The starting design was a 65-residue minibinder that laid its second strand along a strand of its target, a DUF4433 domain-containing protein, with a helix resting on the target to either side. Every structure and every effect on binding described here was computed, not measured.

Target sequence: MAVPDPIWLFRITHIANLEHDLKHGLVNAKSIHANPNYIQIGDSSLINIRKEIQAPDPPGGTLADYIPFYLGPRSPMLFQIASGWEDIQKYPQVEIIYYISSLPVIKQHGLEYFFTDGHARSSTSIKYINDADFDKLDWDTIYATYWKSDEEDLRRKEKKQSELLVKQFVPFSCIQYLGVYNKKAEGKV

Starting binder: MKNKFPIPPDLKEFFSGSKYAVLFYKDEEDIFTAYVPSKDLAEKLKKILESQGYKVEVRELDLNQ

Folding the sequences together gives this model.
């Protein structure tokens, strides 16, 4: 599969965060506008790890300085939250929402970013800073409905978690679409 | 205000389970669309958006026509 045109960006959050995000945009935890009532979706034990992982320089800092987006529409995180795989699921499916942006919009706002060929926290993921490197991502896997790693692809789950990370702040004007989770958008196991 | 809800072709499958569109805006230049699977959720989202000063319109989708 060729690099998407445009490259779409997908962020999963809880509906309770929407009001604050509408007021202040998407902010990192260091912002003076950080949401004191933020509802973290996913594995909350990983929040502190983000402070210890360096971003590429440029744009610099740690992963805690960034607003992450998935590069694919059906991340394993979404399926795990919705299906009750392991102890991660904390919320009903109807409370799970998406923000959808695109790389052209991020660039038009002059925002700094980098991207990865797997989950940004993973030691096996490569971090890229140049747009020329988007063709190094496995876009077929990123957009596939099937996400489990197996003998055909030991890194399939990791590759489906490829991310684009925007430094510091994303104004809500960058969000082009919102969606609420539904079963027809669910990836396959 | 536009009456169409353009979904880019490469996002069509992602939104295929949605039954309602929630349009919201403060002025006509920044029009946002949220796709939701039920009327109850569309009304909840509408209340949140109105509390933030957005004008909101809820429409039932028929993505098969």
């Amino acid at each position: 599969m060729a690099v998407p045109d445009p490259i779409w960006l997908f962020r999963i959050t809880h509906i309770a965060n929407l009001e604050h995000d509408l007021k202040h945009g998407l902010v990192n935890a260091k912002s003076i506008h950080a949401n004191p009532n933020y509802i973290q979706i996913g594995d909350s034990s990983l929040i502190n790890i983000r402070k210890e992982i360096q971003a590429p320089d440029p744009p610099g800092g740690t992963l805690a300085d960034y607003i992450p987006f998935y590069l694919g529409p059906r991340s394993p995180m979404l399926f795990q939250i919705a299906s009750g795989w392991e102890d991660i699921q904390k919320y009903p499916q109807v409370e799970i929402i998406y923000y959808i942006s695109s790389l052209p919009v991020i660039k038009q706002h002059g925002l700094e970013y980098f991207f990865t060929d797997g989950h940004a926290r993973s030691s096996t993921s490569i971090k890229y800073i140049n747009d020329a490197d988007f063709d190094k991502l496995d876009w077929d896997t990123i957009y596939a409905t099937y996400w489990k790693s197996d003998e055909e692809d030991l890194r399939r789950k990791e590759k489906k978690q490829s991310e684009l990370l925007v430094k510091q702040f994303v104004p809500f004007s960058c969000i082009q679409y919102l969606g609420v989770y539904n079963k027809k958008a669910e990836g396959k196991v | 205000m536009k009456n169409k809800f353009p979904i880019p072709p490469d996002l069509k499958e992602f939104f295929s389970g949605s039954k309602y569109a929630v349009l919201f805006y403060k002025d006509e230049e920044d029009i946002f669309t949220a796709y939701v699977p039920s009327k109850d959720l569309a009304e909840k989202l509408k209340k949140i958006l109105e509390s933030q000063g957005y004008k909101v319109e809820v429409r039932e989708l028929d993505l098969n026509q």

Binder Thr33 and Tyr35 paired with the target strand through backbone hydrogen bonds around Leu178 and Val180. On the binder's first helix, Asp10, Leu11, Phe14 and Phe15 covered a largely nonpolar patch that included target Trp8, Phe10 and Ile100. The second helix reached target Ile15, Glu19 and Leu22. Each variant was built on and compared with the template, meaning the best design up to that point.

The first variant, E13Y/F14W/A34K, came out far behind in the prediction. It removed binder Glu13's salt bridge to target Arg74, enlarged the ring lying against target Pro73, Tyr98 and Ile100, and put lysine where alanine had touched target Leu178. No reliable pose emerged, so lost charge pairing, crowding and a buried charge all remained possible causes.

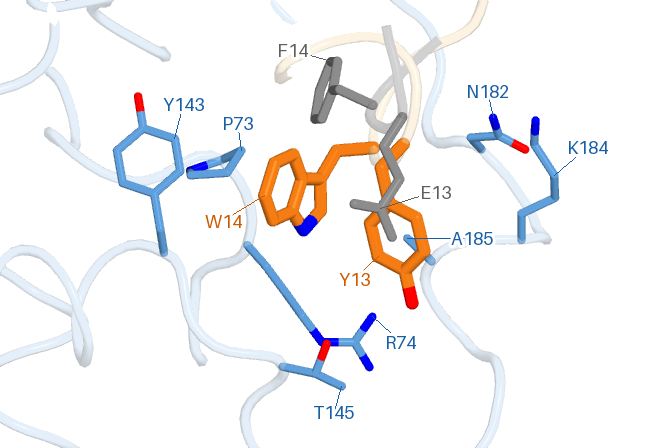
F14W and E13Y near target Pro73, Arg74 and Ala185, with old side chains in gray, new ones in orange and target residues in blue. Throughout, dashed lines are the polar contacts of just the one model drawn; only those that persist from model to model count as bonds in the text.

L11R gave a predicted loss. Binder Leu11 had rested against the rings of target Trp8 and Phe10, and the arginine variant could not be placed with confidence. A long, charged side chain probably suited this nonpolar spot poorly.

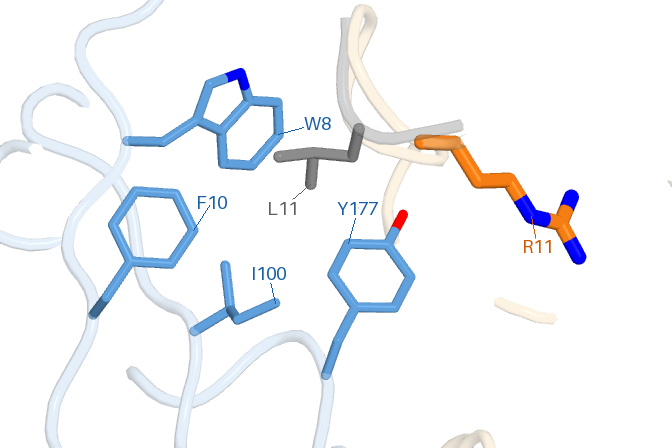
L11R among target Trp8, Phe10, Ile100 and Tyr177.

T33L left the prediction essentially unchanged, and the template stayed. Leucine made the same backbone hydrogen bond to target Leu178 as threonine had. Strands pair through main-chain atoms, which may explain why the exchange mattered so little.

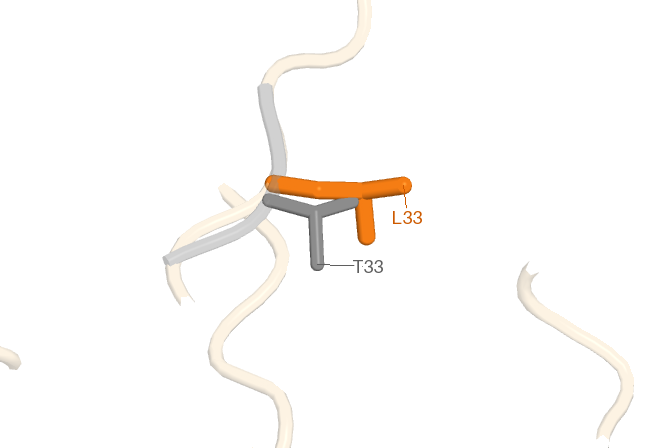
T33L, with no target residue near enough to be drawn.

For Y35D/L49R, the predicted effect was negative. Binder Tyr35 had paired with the backbone of target Leu178 and Val180, while binder Leu49 had grazed target Leu22. The variant's pose was too uncertain to interpret, though aspartate is generally a poor strand former and arginine an awkward partner for leucine.

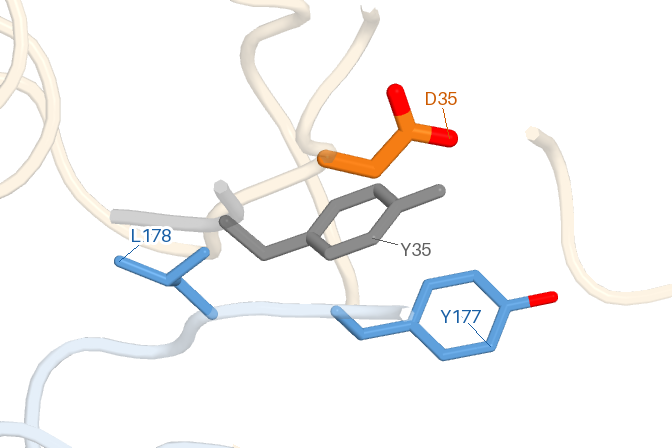
Y35D beside target Tyr177 and Leu178, with the variant laid onto the template's pose.

P9E/L49V came out ahead in the prediction. Neither residue at binder position 9 touched the target steadily, but Val49 settled against target Leu22, which leucine had only brushed. The strand pairing also changed: binder Thr33 gained a backbone hydrogen bond to target Gln176, while binder Tyr35 lost its bond to target Val180. The shorter valine may have let the helix seat better, although its share could not be separated from that of Glu9. Both substitutions entered the template.

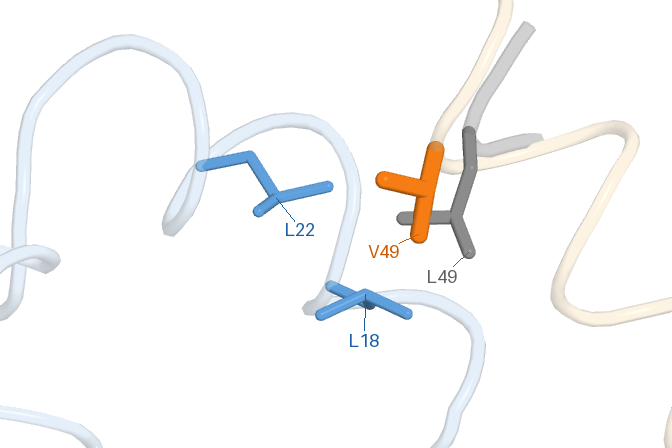
L49V beside target Leu18 and Leu22.

D10F/T33D/V36M produced a predicted loss. Binder Phe10 gave up aspartate's hydrogen bond to target Trp8 while spreading onto target Phe10, Pro73 and Tyr143. Binder Asp33 preserved the strand pairing, and Met36 stayed on target Val180. The pose shifted, however, and binder Leu11 left target Trp8 and Phe10, suggesting that the new contacts came at the expense of better ones.

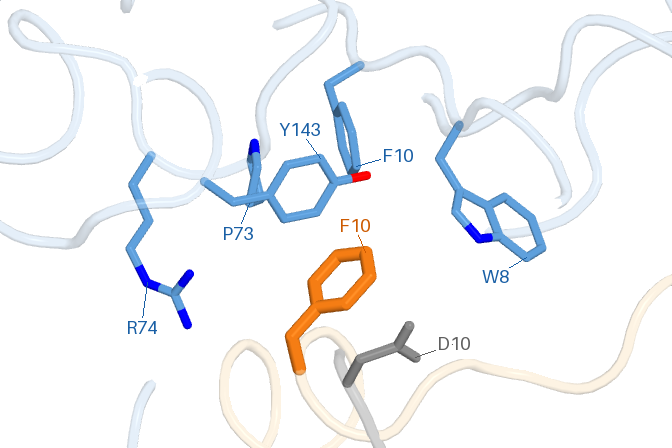
D10F near target Trp8, Phe10, Pro73 and Tyr143, with the old binder laid onto the new pose.

With P8F/S16N, the design fell behind in the prediction. Phenylalanine touched target Trp8 and Tyr177 just as proline had, and binder Asn16 added only glancing contact with target Asn182 and Lys184. The contacts did not explain the loss; perhaps proline's rigidity had helped to shape the loop.

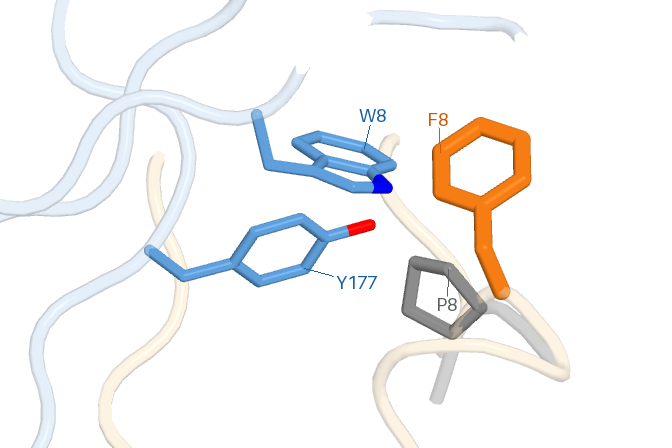
P8F beside target Trp8 and Tyr177.

The predicted effect of D10I was negative. Isoleucine still lay against target Trp8 and also reached target Tyr143, but its side chain could not hydrogen-bond to the tryptophan. Because this substitution came alone, it suggested that aspartate's polar interaction was worth more here than added nonpolar surface.

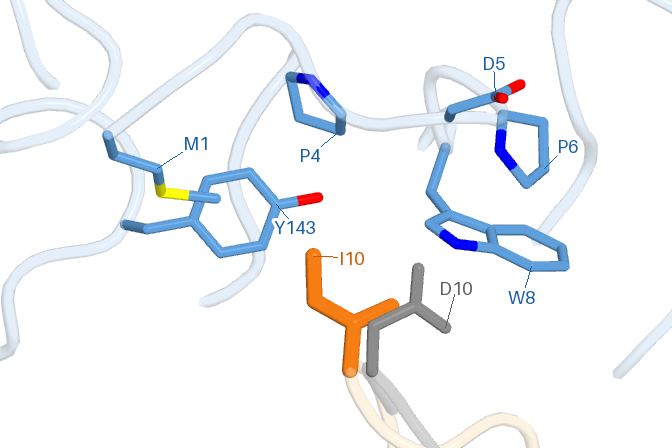
D10I near target Pro6, Trp8 and Tyr143.

L11Y/G17R/I48F brought a large predicted loss. Binder Leu11 had sat on target Trp8 and Phe10, and binder Ile48 on target Ile15, Leu18 and Glu19, whereas Gly17 of the binder had no stable partner. Aromatic rings may have overfilled the packed sites, but without a dependable pose the cause stayed open.

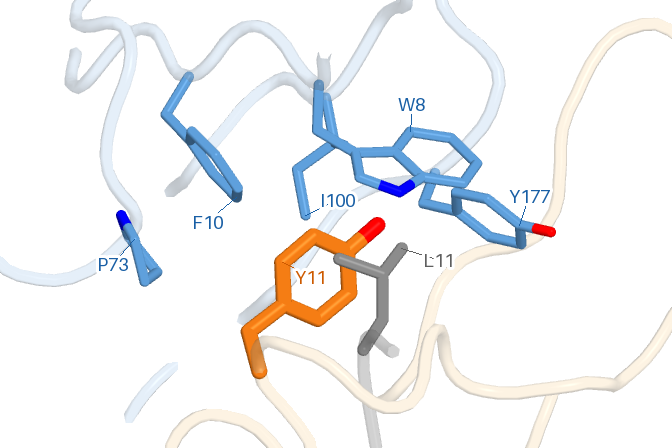
L11Y among target Trp8, Phe10, Pro73, Ile100 and Tyr177.

S51K yielded a predicted gain and was carried into the template. Serine had scarcely reached target Glu19, whereas the longer, positively charged lysine formed a salt bridge with it. Binder Gln52 lost its hydrogen bond to the same glutamate, so the charge pair apparently more than repaid that cost.

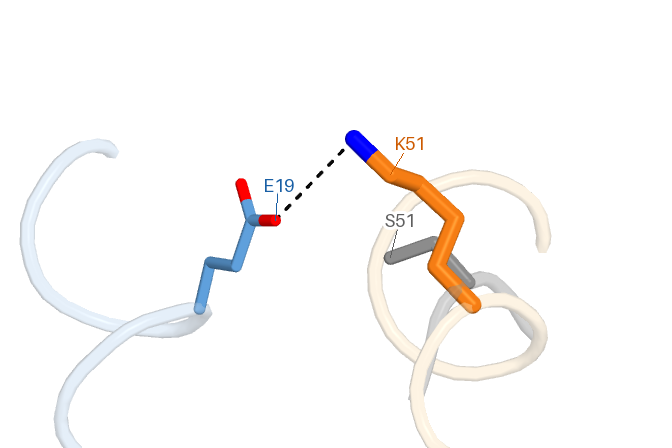
S51K beside target Glu19.

A34M/L41I/V49Y came out behind in the prediction. Binder Met34 extended beyond target Leu178 to Gly179 and Val180, and binder Ile41 kept leucine's contacts with target Val94 and Val180. Tyrosine at position 49 abandoned target Leu22 and only skimmed Ile15 and Leu18. The binder shifted, its Phe32 losing target Phe172 and Gln176. Extra bulk at position 34 or 49 plausibly pushed it out of place.

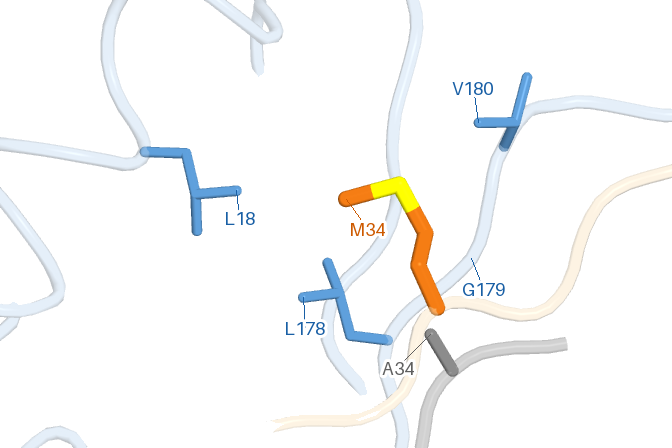
A34M near target Leu18, Leu178, Gly179 and Val180.

For F32H/Y35F/L63E, the predicted effect was positive. Binder His32 kept phenylalanine's contact with target Phe172, gave up Leu22, Gln176 and Leu178, touched Ser173 and hydrogen-bonded to the backbone of Ile175. Binder Phe24 meanwhile came to rest on target Phe172 and Leu178. Elsewhere on the binder, Phe35 behaved as tyrosine had, and position 63 still made no lasting contact. Histidine, a ring that can also hydrogen-bond, offered the likeliest explanation, though it was not tested alone. All three substitutions joined the template.

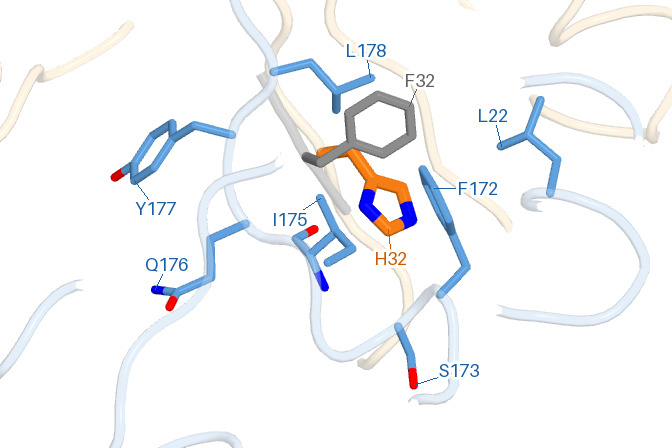
F32H among target Leu22, Phe172, Ser173, Ile175 and Leu178.

L45F came out about level in the prediction and was not kept. Leucine had made only marginal contact with target Leu18, while phenylalanine lay against target Ile15, Leu18 and Val180. The wider contact brought no evident benefit, for reasons the structure did not reveal.

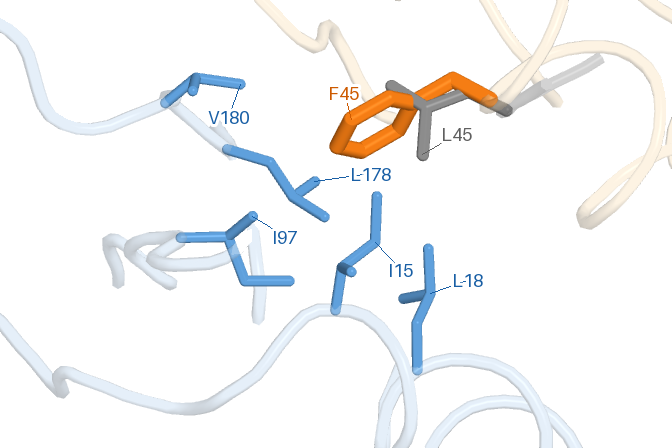
L45F near target Ile15, Leu18 and Val180.

The predicted effect of L41I/Q52R was roughly neutral, leaving the template as it was. Binder Ile41 again reproduced leucine's contacts. Binder Arg52 stayed on target Leu22 and added a salt bridge to Glu19, but also approached the like charge of target Lys23. Attraction and repulsion may have cancelled, and binder Lys51 already supplied a partner for that glutamate.

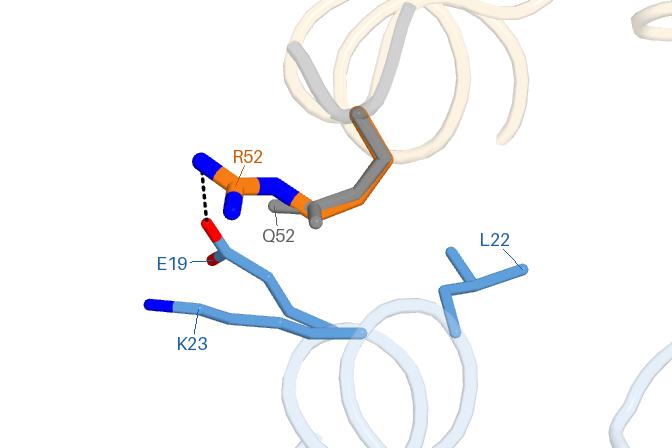
Q52R beside target Glu19, Leu22 and Lys23.

D10S/L11S/F15L led to a predicted loss. Binder Ser10 traded target Trp8 for a backbone hydrogen bond to Arg74, and binder Ser11 touched target Pro73 instead of Trp8, Phe10 and Tyr177. Binder Leu15 hardly met target Gly179, where phenylalanine had covered it along with Ile100 and Tyr177. Together, the smaller side chains probably left the nonpolar patch underfilled.

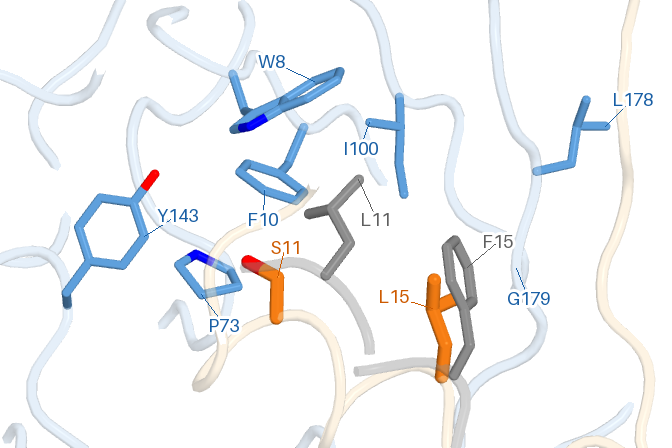
L11S and F15L near target Trp8, Phe10, Pro73, Ile100 and Gly179.

E29I/A34E/K51I landed far behind in the prediction. Binder position 29 lost only a faint contact with target Ser173, but Ile51 forfeited the salt bridge to target Glu19, and binder Glu34 set an acidic side chain against target Leu178. Burying one charge while removing a useful one could account for the result, though neither change was isolated.

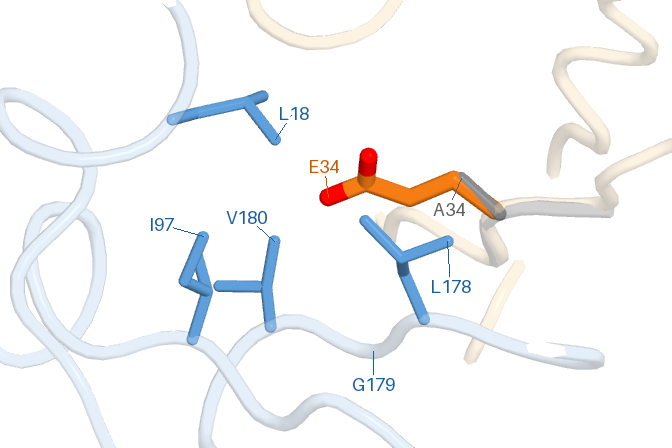
A34E near target Leu18, Ile97, Leu178 and Val180.

The best design overall therefore carried P9E/F32H/Y35F/L49V/S51K/L63E. It came out far ahead of the starting design in the prediction, with a confidently modelled interface.

Final binder: MKNKFPIPEDLKEFFSGSKYAVLFYKDEEDIHTAFVPSKDLAEKLKKIVEKQGYKVEVRELDENQ

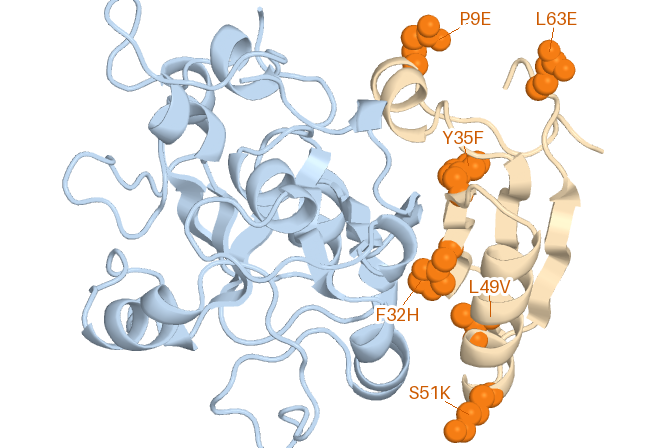
The whole final complex, with the target in pale blue, the binder in pale orange and side chains that differ from the start as orange spheres.

Against this target, the predictions favored a binder strand whose positions 33 and 35 paired with the backbone of target Gln176 and Leu178. Position 33 tolerated leucine as well as threonine, and position 35 stayed aromatic in every template. Between them, alanine appeared to suit target Leu178, since every variant with a larger or charged residue at 34 fell behind, always alongside other substitutions. Histidine at 32, offering both a ring and a hydrogen bond, belonged to a favored combination.

On the binder's first helix, the predictions favored Asp10 for its hydrogen bond to target Trp8, with Leu11, Phe14 and Phe15 covering the nonpolar patch and Pro8 just before them. On the second, they favored aliphatic residues at 41 and 48, a compact valine at 49 against target Leu22, and lysine at 51 opposite target Glu19. The clearest things to avoid were arginine at 11 and a nonpolar replacement for Asp10. Combined substitutions also argued against charge or extra bulk at 34 and 49, and against shrinking the first helix's nonpolar face.